Side-chain edits to a minibinder for a bacterial peptidase M15A domain protein

The target, a bacterial peptidase M15A C-terminal domain-containing protein: MKRSELLAEVQKNFKITELVCPHVYQRDGEKAWRYFSNEFLETLVAIRNILGLPMTINNWVGGGQYSQRGLRCNICDLVASKTRSGLLYVSAHMLAQGFDFSTTIPSHNVREILKKNASKLPYPIRLEKDTSWVHVDLYRVDDKKKITEFNG

The starting binder, 67 residues long: MDKFKKDMEDFLSSQIILTPEQRKVMEKAVDAGIKKYSKEDFDDEDELFVKVQFYVMRALLAYAASR

The predicted pose of the binder on its target:
Amino acid sequence: MKRSELLAEVQKNFKITELVCPHVYQRDGEKAWRYFSNEFLETLVAIRNILGLPMTINNWVGGGQYSQRGLRCNICDLVASKTRSGLLYVSAHMLAQGFDFSTTIPSHNVREILKKNASKLPYPIRLEKDTSWVHVDLYRVDDKKKITEFNG
Amino acid sequence: MDKFKKDMEDFLSSQIILTPEQRKVMEKAVDAGIKKYSKEDFDDEDELFVKVQFYVMRALLAYAASR
């Protein structure tokens, strides 16, 4: 699938403001789509199709409380608070390789649905264990497993 | 390509808090990543952008681990 066709498919269900923090959107607007790999975008579409449910990532544009569930910049609290002087800090969210979401069903049920449908995933992912949200990323994945579970 | 390099450096500097030393590592890695991946056939420049981004991040993490 060409990248333009993939972006069109993603945009059927997702706006860039749901995938980036307010700082990235203020800086780049719609150009921020460029930060997401084809693999990430394909994974996002696949997960949406597997679940068949609306996914709540960021909602800050409408005044909601979620602003750091997608791509985070270095002034976002979850990045700035973890960066120690002189030490490099990088997470999947900072590389546009990770996102957090919730749905209308409990997050543990969502994780089970994804595990049961792992063969429908186009690329290996990681799932964070035991969170009230669902965290998915393609960062530091095991190429031999469609899904690797990890503790946050 | 000068604009591409500037965009990459600006993006990474806005995503990661870098010391002056780490920034020099990042800048060198951007040059190397562009050289490495510009030989590949991409449908669009944003595919190259992401490839270079990940190349640079691997270089930064390797540098940090070697200290």

The binder's first helix meets target Arg27, Arg34, Tyr35 and the loop around Asn74. Its third helix runs from target Arg3 and Arg34 past Leu95 to Val90 and Leu88. All structures and binding effects described here are computed, and none has been measured. Each design is built on the running best and compared with it, and every edit is to the binder.

1. The pair p.Phe4Tyr/p.Asp46Glu is computed to be unfavorable. In helix 1, Phe4 only grazes target Arg34, and tyrosine finds no lasting contact. In helix 3, the longer Glu46 shifts its salt bridge from target Arg34 to Arg3. Aspartate's shorter reach may suit the site better, but either edit could be responsible.

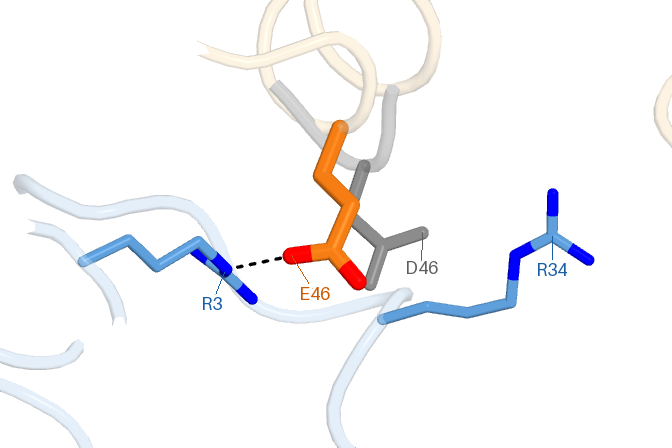
The edit p.Asp46Glu beside target Arg3 and Arg34, with the old side chain gray, the new one orange and target residues blue. Each close-up shows one of several predicted models, with close polar atoms joined by dashes; the text counts only contacts that most of the models share.

2. With p.Arg58Glu/p.Ala64Asp, the binder is predicted to bind more tightly, and this becomes the running best. Both positions lie in helix 3. Neither residue at 58 holds a steady contact, and Asp64 rests against target Leu88 as alanine did. Binder Asp44 now touches target Arg3. Added negative charge may complement this arginine-rich surface, though the contacts explain little.

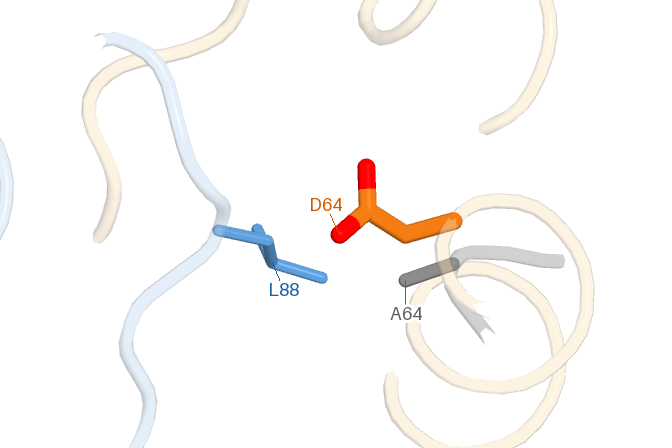
The edit p.Ala64Asp beside target Leu88.

3. The edit p.Asp7Glu leaves predicted binding about the same and is not kept. Both acids form a salt bridge from helix 1 to target Arg34, so the extra methylene appears to be tolerated.

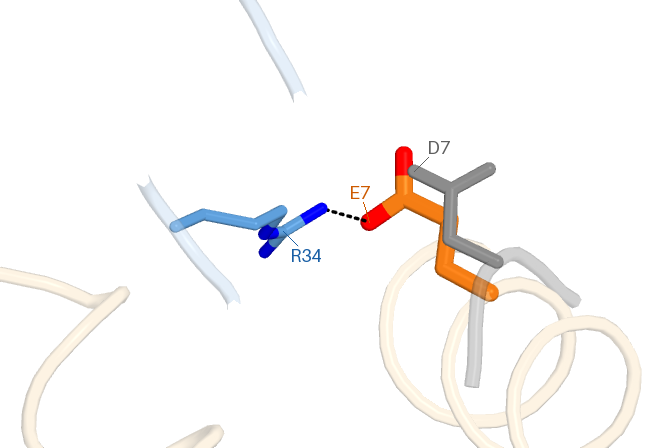
The edit p.Asp7Glu beside target Arg34.

4. For p.Phe11Val/p.Met57Phe, the computed effect is strongly unfavorable. Phe11 in helix 1 spans target Tyr35 and Leu71, whereas valine reaches only Tyr35. In helix 3, Phe57 keeps methionine's contact with target Leu95 but loses Val90. Hydrogen bonds from binder Gln15 to the target's Arg72 backbone and from binder Gln53 to its Leu95 backbone also disappear, suggesting a wider loosening.

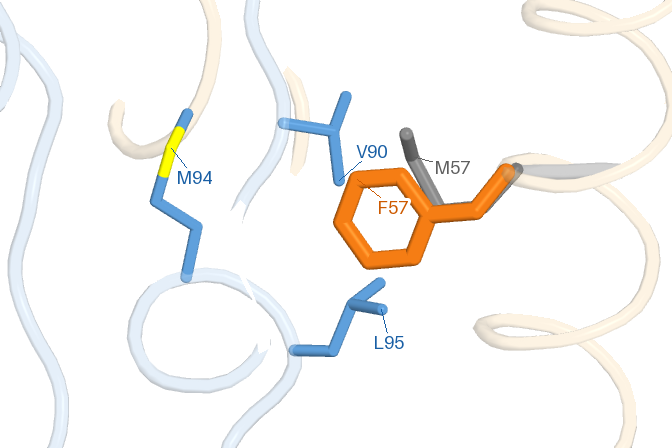
The edit p.Met57Phe among target Val90, Met94 and Leu95.

5. The combination p.Glu47Phe/p.Phe49Ala is predicted to bind much more weakly. No reliable bound arrangement emerges, so the new contacts are unknown. Helix 3 gives up both the carboxylate that hydrogen-bonds to target Asn38 and the ring that lies against target Arg34 and Tyr35. Either loss could matter.

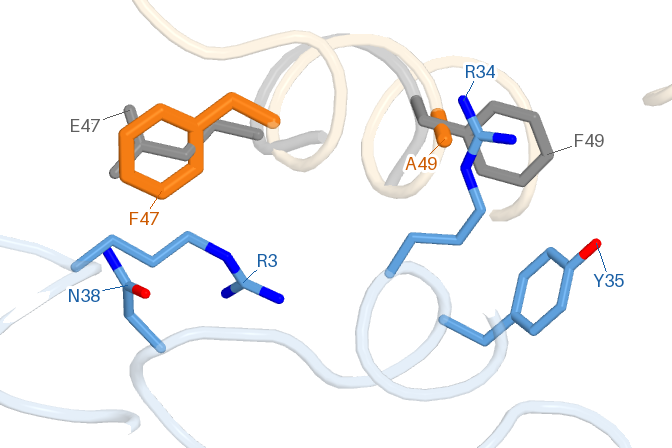
The edits p.Glu47Phe/p.Phe49Ala near target Arg3, Arg34, Tyr35 and Asn38.

6. With p.Ser14Gln/p.Gln53Met, predicted binding hardly changes, and the running best stays. In helix 1, Gln14 preserves serine's hydrogen bonds to target Arg27 and Asn74 while also leaning on Arg27. In helix 3, Met53 exchanges a hydrogen bond to the target's Leu95 backbone for nonpolar contact with that residue, possibly an even trade.

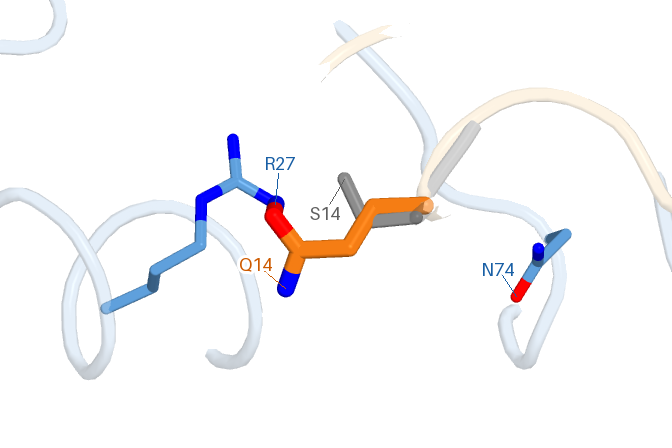
The edit p.Ser14Gln beside target Arg27 and Asn74.

7. On its own, p.Phe11Leu is computed to be strongly unfavorable. Like valine in design 4, leucine touches target Tyr35 but misses Leu71, and the same hydrogen bonds from binder Gln15 and Gln53 vanish. Hydrophobicity alone seems insufficient: the ring's shape probably seats the neighboring polar groups.

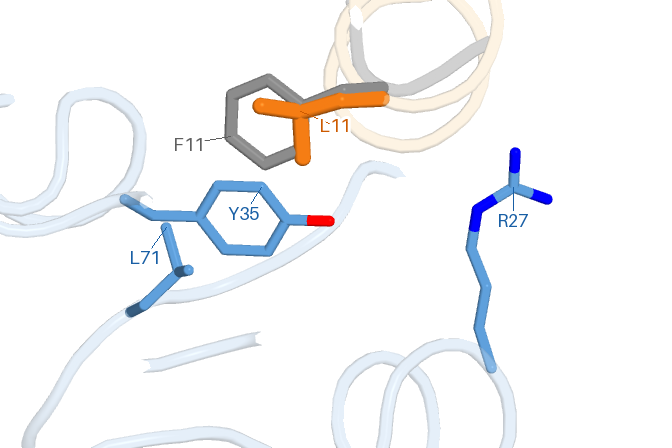
The edit p.Phe11Leu near target Arg27, Tyr35 and Leu71.

8. The design carrying p.Ser14Ile/p.Ile17Leu is predicted to bind more weakly. Ile14 touches target Arg27 and Cys73 and retains the backbone bonds to Asn74, but its side chain cannot hydrogen-bond to Arg27. In the following loop, Leu17 keeps target Thr83 and loses Asn74. The missing Arg27 bond is a plausible cause, although it is not isolated here.

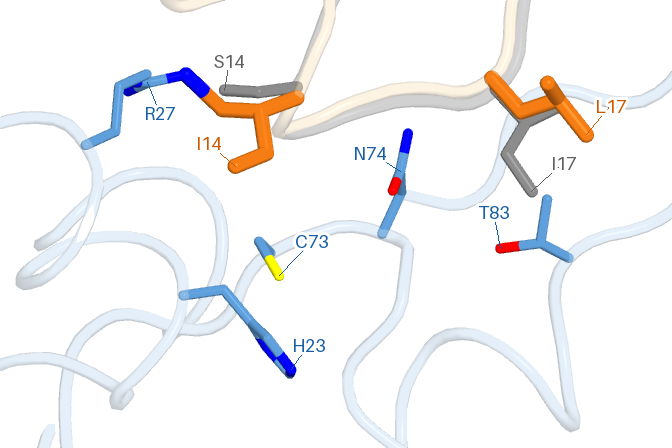
The edits p.Ser14Ile/p.Ile17Leu near target Arg27, Cys73, Asn74 and Thr83.

9. The edits p.Phe54His/p.Leu60Phe, both in helix 3, are computed to be unfavorable. The smaller, more polar His54 stays against target Gln97 but loses Ser37. Phe60 settles onto target Leu88, which leucine only brushed. Binder Ile16 also gains contact with Leu88 while binder Leu61 loses it, so packing may be redistributed more than improved.

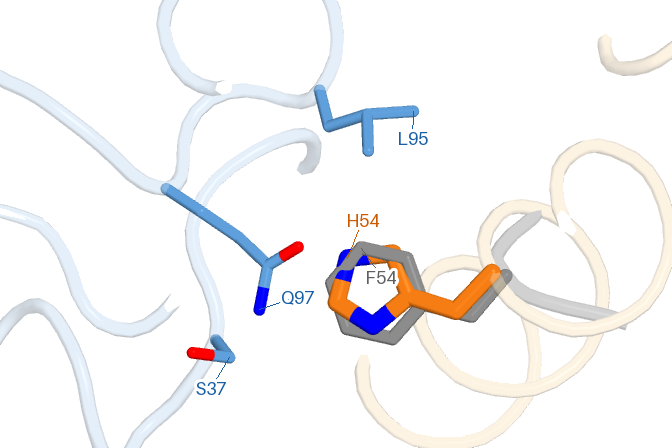
The edit p.Phe54His near target Ser37, Leu95 and Gln97.

10. Weaker binding is predicted for p.Phe11Met/p.Leu18Arg. In the loop, Arg18 replaces a glancing contact with target Leu88 by hydrogen bonds to Asn74 and Thr83. Met11, however, misses target Leu71, and binder Gln15 again loses the Arg72 backbone, bonding to Arg27 and Asn74 instead. The new polar contacts may only partly offset removal of the ring.

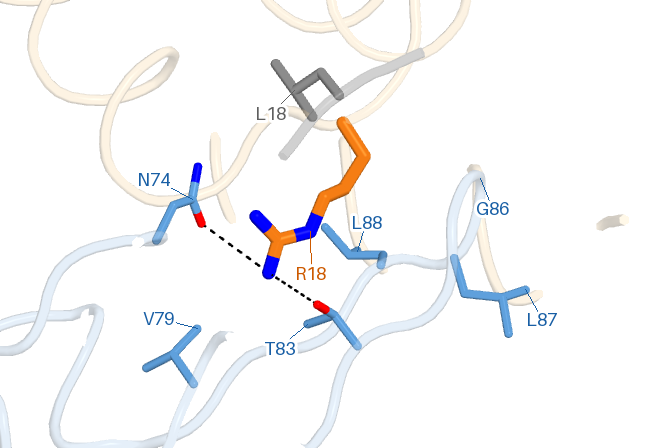
The edit p.Leu18Arg near target Asn74, Thr83 and Leu88.

11. The edit p.Leu61Phe is computed to be roughly neutral and is set aside. From helix 3, the ring extends beyond target Leu88 to Val90, Tyr139 and Arg140, while binder Gln53 loses its bond to the Leu95 backbone. A wider footprint need not improve predicted affinity.

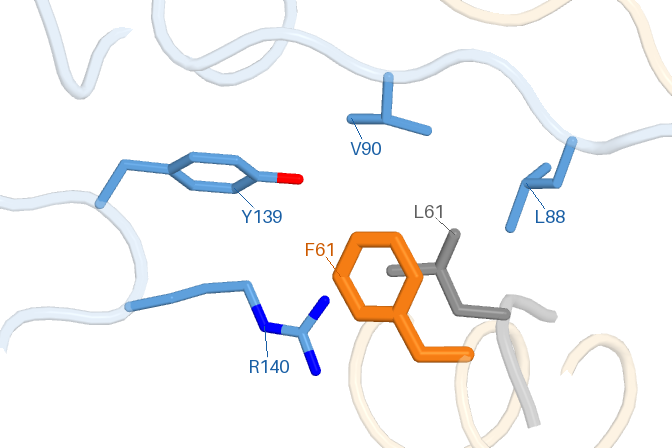
The edit p.Leu61Phe among target Leu88, Val90, Tyr139 and Arg140.

12. With p.Met57Ile, predicted binding is essentially unchanged, so methionine stays. Isoleucine keeps target Leu95 and gives up Val90. That contact thus looks dispensable, and its loss is unlikely to explain design 4.

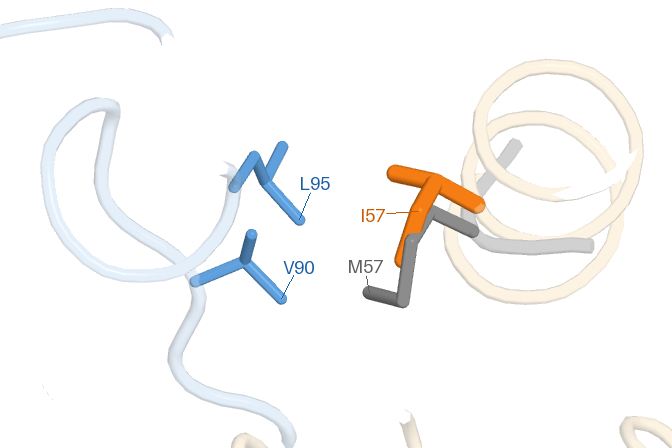
The edit p.Met57Ile beside target Val90 and Leu95.

13. The pair p.Asp46Leu/p.Leu60Ile is computed to be strongly unfavorable. The binder cannot be placed on the target with confidence. Leu60 had only marginal contact with target Leu88, whereas Asp46 lay against Arg3 and formed a salt bridge with Arg34. Removing the charge beside these arginines is the likelier cause, though neither edit is tested alone.

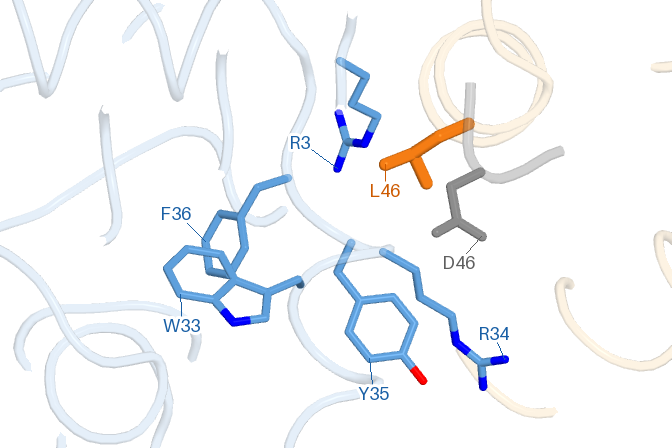
The edit p.Asp46Leu near target Arg3, Arg34 and Tyr35.

14. With p.Gln15Asn/p.Asp43Glu, the binder is predicted to bind far more weakly. Gln15 in helix 1 bridges the backbones of target Arg72 and Met94 and touches Cys73; the shorter asparagine retains only Met94. In the loop before helix 3, Glu43 gains a firmer contact with target Lys2 and a bond to the Arg3 backbone, while binder Asp44 loses Arg3. The broken bridge probably matters most.

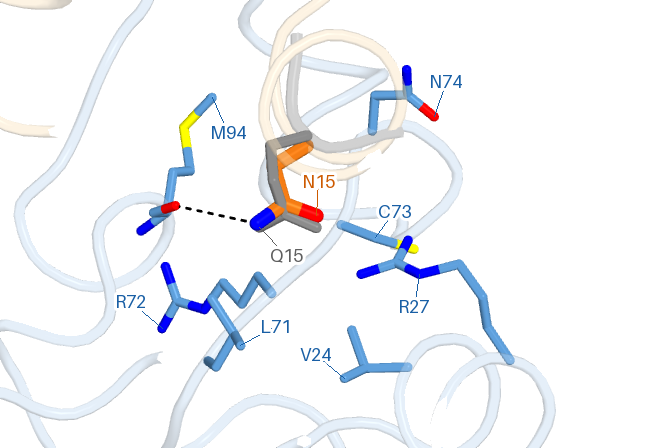
The edit p.Gln15Asn near target Arg72, Cys73 and Met94.

15. For p.Gln53Phe, much tighter binding is predicted, making this the running best. The ring lies against target Leu95 in place of glutamine's hydrogen bond to its backbone. Nearby packing shifts too, with binder Ile16 meeting target Leu88 and binder Ile17 moving from Asn74 toward Ser85. Since methionine gave no net gain in design 6, albeit with a second edit, a broad, rigid ring may fill this space better.

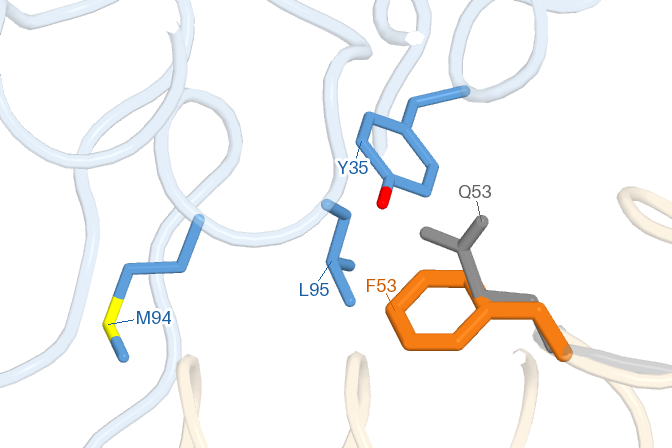
The edit p.Gln53Phe among target Tyr35, Met94 and Leu95.

16. The edit p.Ser14Gly is computed to be strongly unfavorable. The backbone bonds to target Asn74 survive, but the hydrogen bond to Arg27 goes, as it did with isoleucine and did not with glutamine. Glycine's flexibility may also destabilize the end of helix 1.

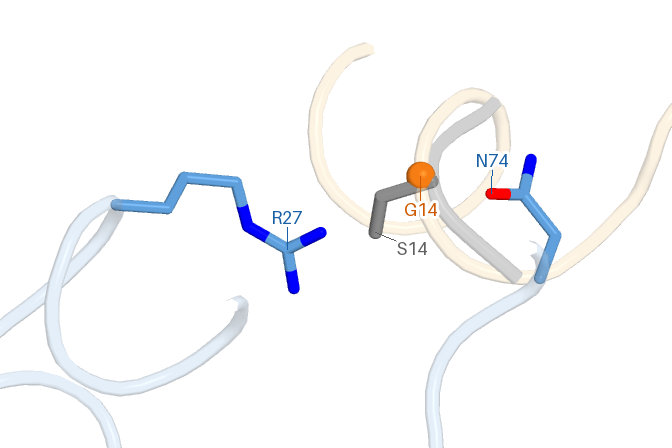
The edit p.Ser14Gly beside target Arg27 and Asn74.

17. Together, p.Phe54Leu/p.Leu61Gln are predicted to bind more tightly and are carried forward. Leu54 keeps target Gln97 and adds Leu95. Gln61 maintains leucine's contact with target Val90 and adds hydrogen bonds to Tyr139 and Arg140, which phenylalanine merely touched in design 11. Better nonpolar fit and new polar pairing could both contribute.

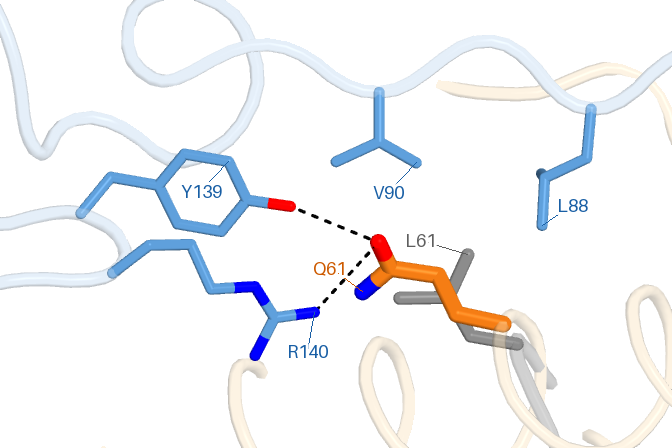
The edit p.Leu61Gln near target Leu88, Val90, Tyr139 and Arg140.

Design 17 is the best overall and is predicted to bind far more tightly than the starting binder. It carries p.Gln53Phe/p.Phe54Leu/p.Arg58Glu/p.Leu61Gln/p.Ala64Asp. In its confidently modelled interface, binder Glu58 now forms a salt bridge with target Arg140.

Its sequence: MDKFKKDMEDFLSSQIILTPEQRKVMEKAVDAGIKKYSKEDFDDEDELFVKVFLYVMEALQAYDASR

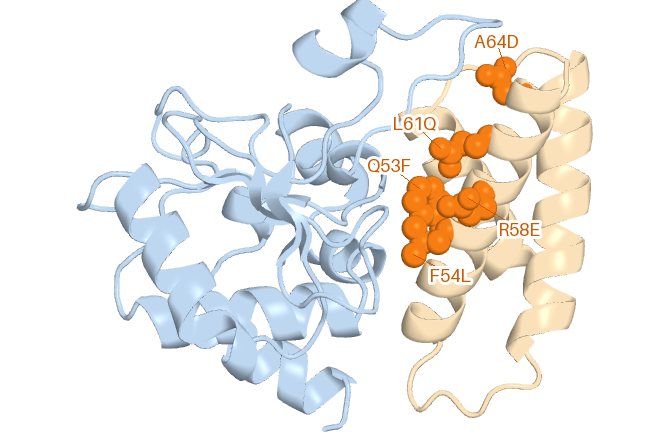
The whole final complex, with the target pale blue, the binder pale orange and side chains that differ from the start as orange spheres.

For this target, the predictions favor a binder whose first helix offers phenylalanine at 11 for target Tyr35 and Leu71, a hydrogen-bonding side chain at 14 for Arg27, and an acid at 7 for Arg34. The clearest gain comes from phenylalanine at binder position 53, against target Leu95. Nearby, position 57 accepts methionine or isoleucine.

Paired edits give less certain support for binder Gln15 reaching the target backbone, Asp46 beside target Arg3 and Arg34, and retention of Glu47 and Phe49. The same caution applies to binder Leu54 against target Leu95, Gln61 facing Tyr139 and Arg140, and acids at 58 and 64. The predictions argue against replacing the ring at 11 with an aliphatic chain or removing the polar side chain at 14, and probably against shortening Gln15 or neutralizing Asp46.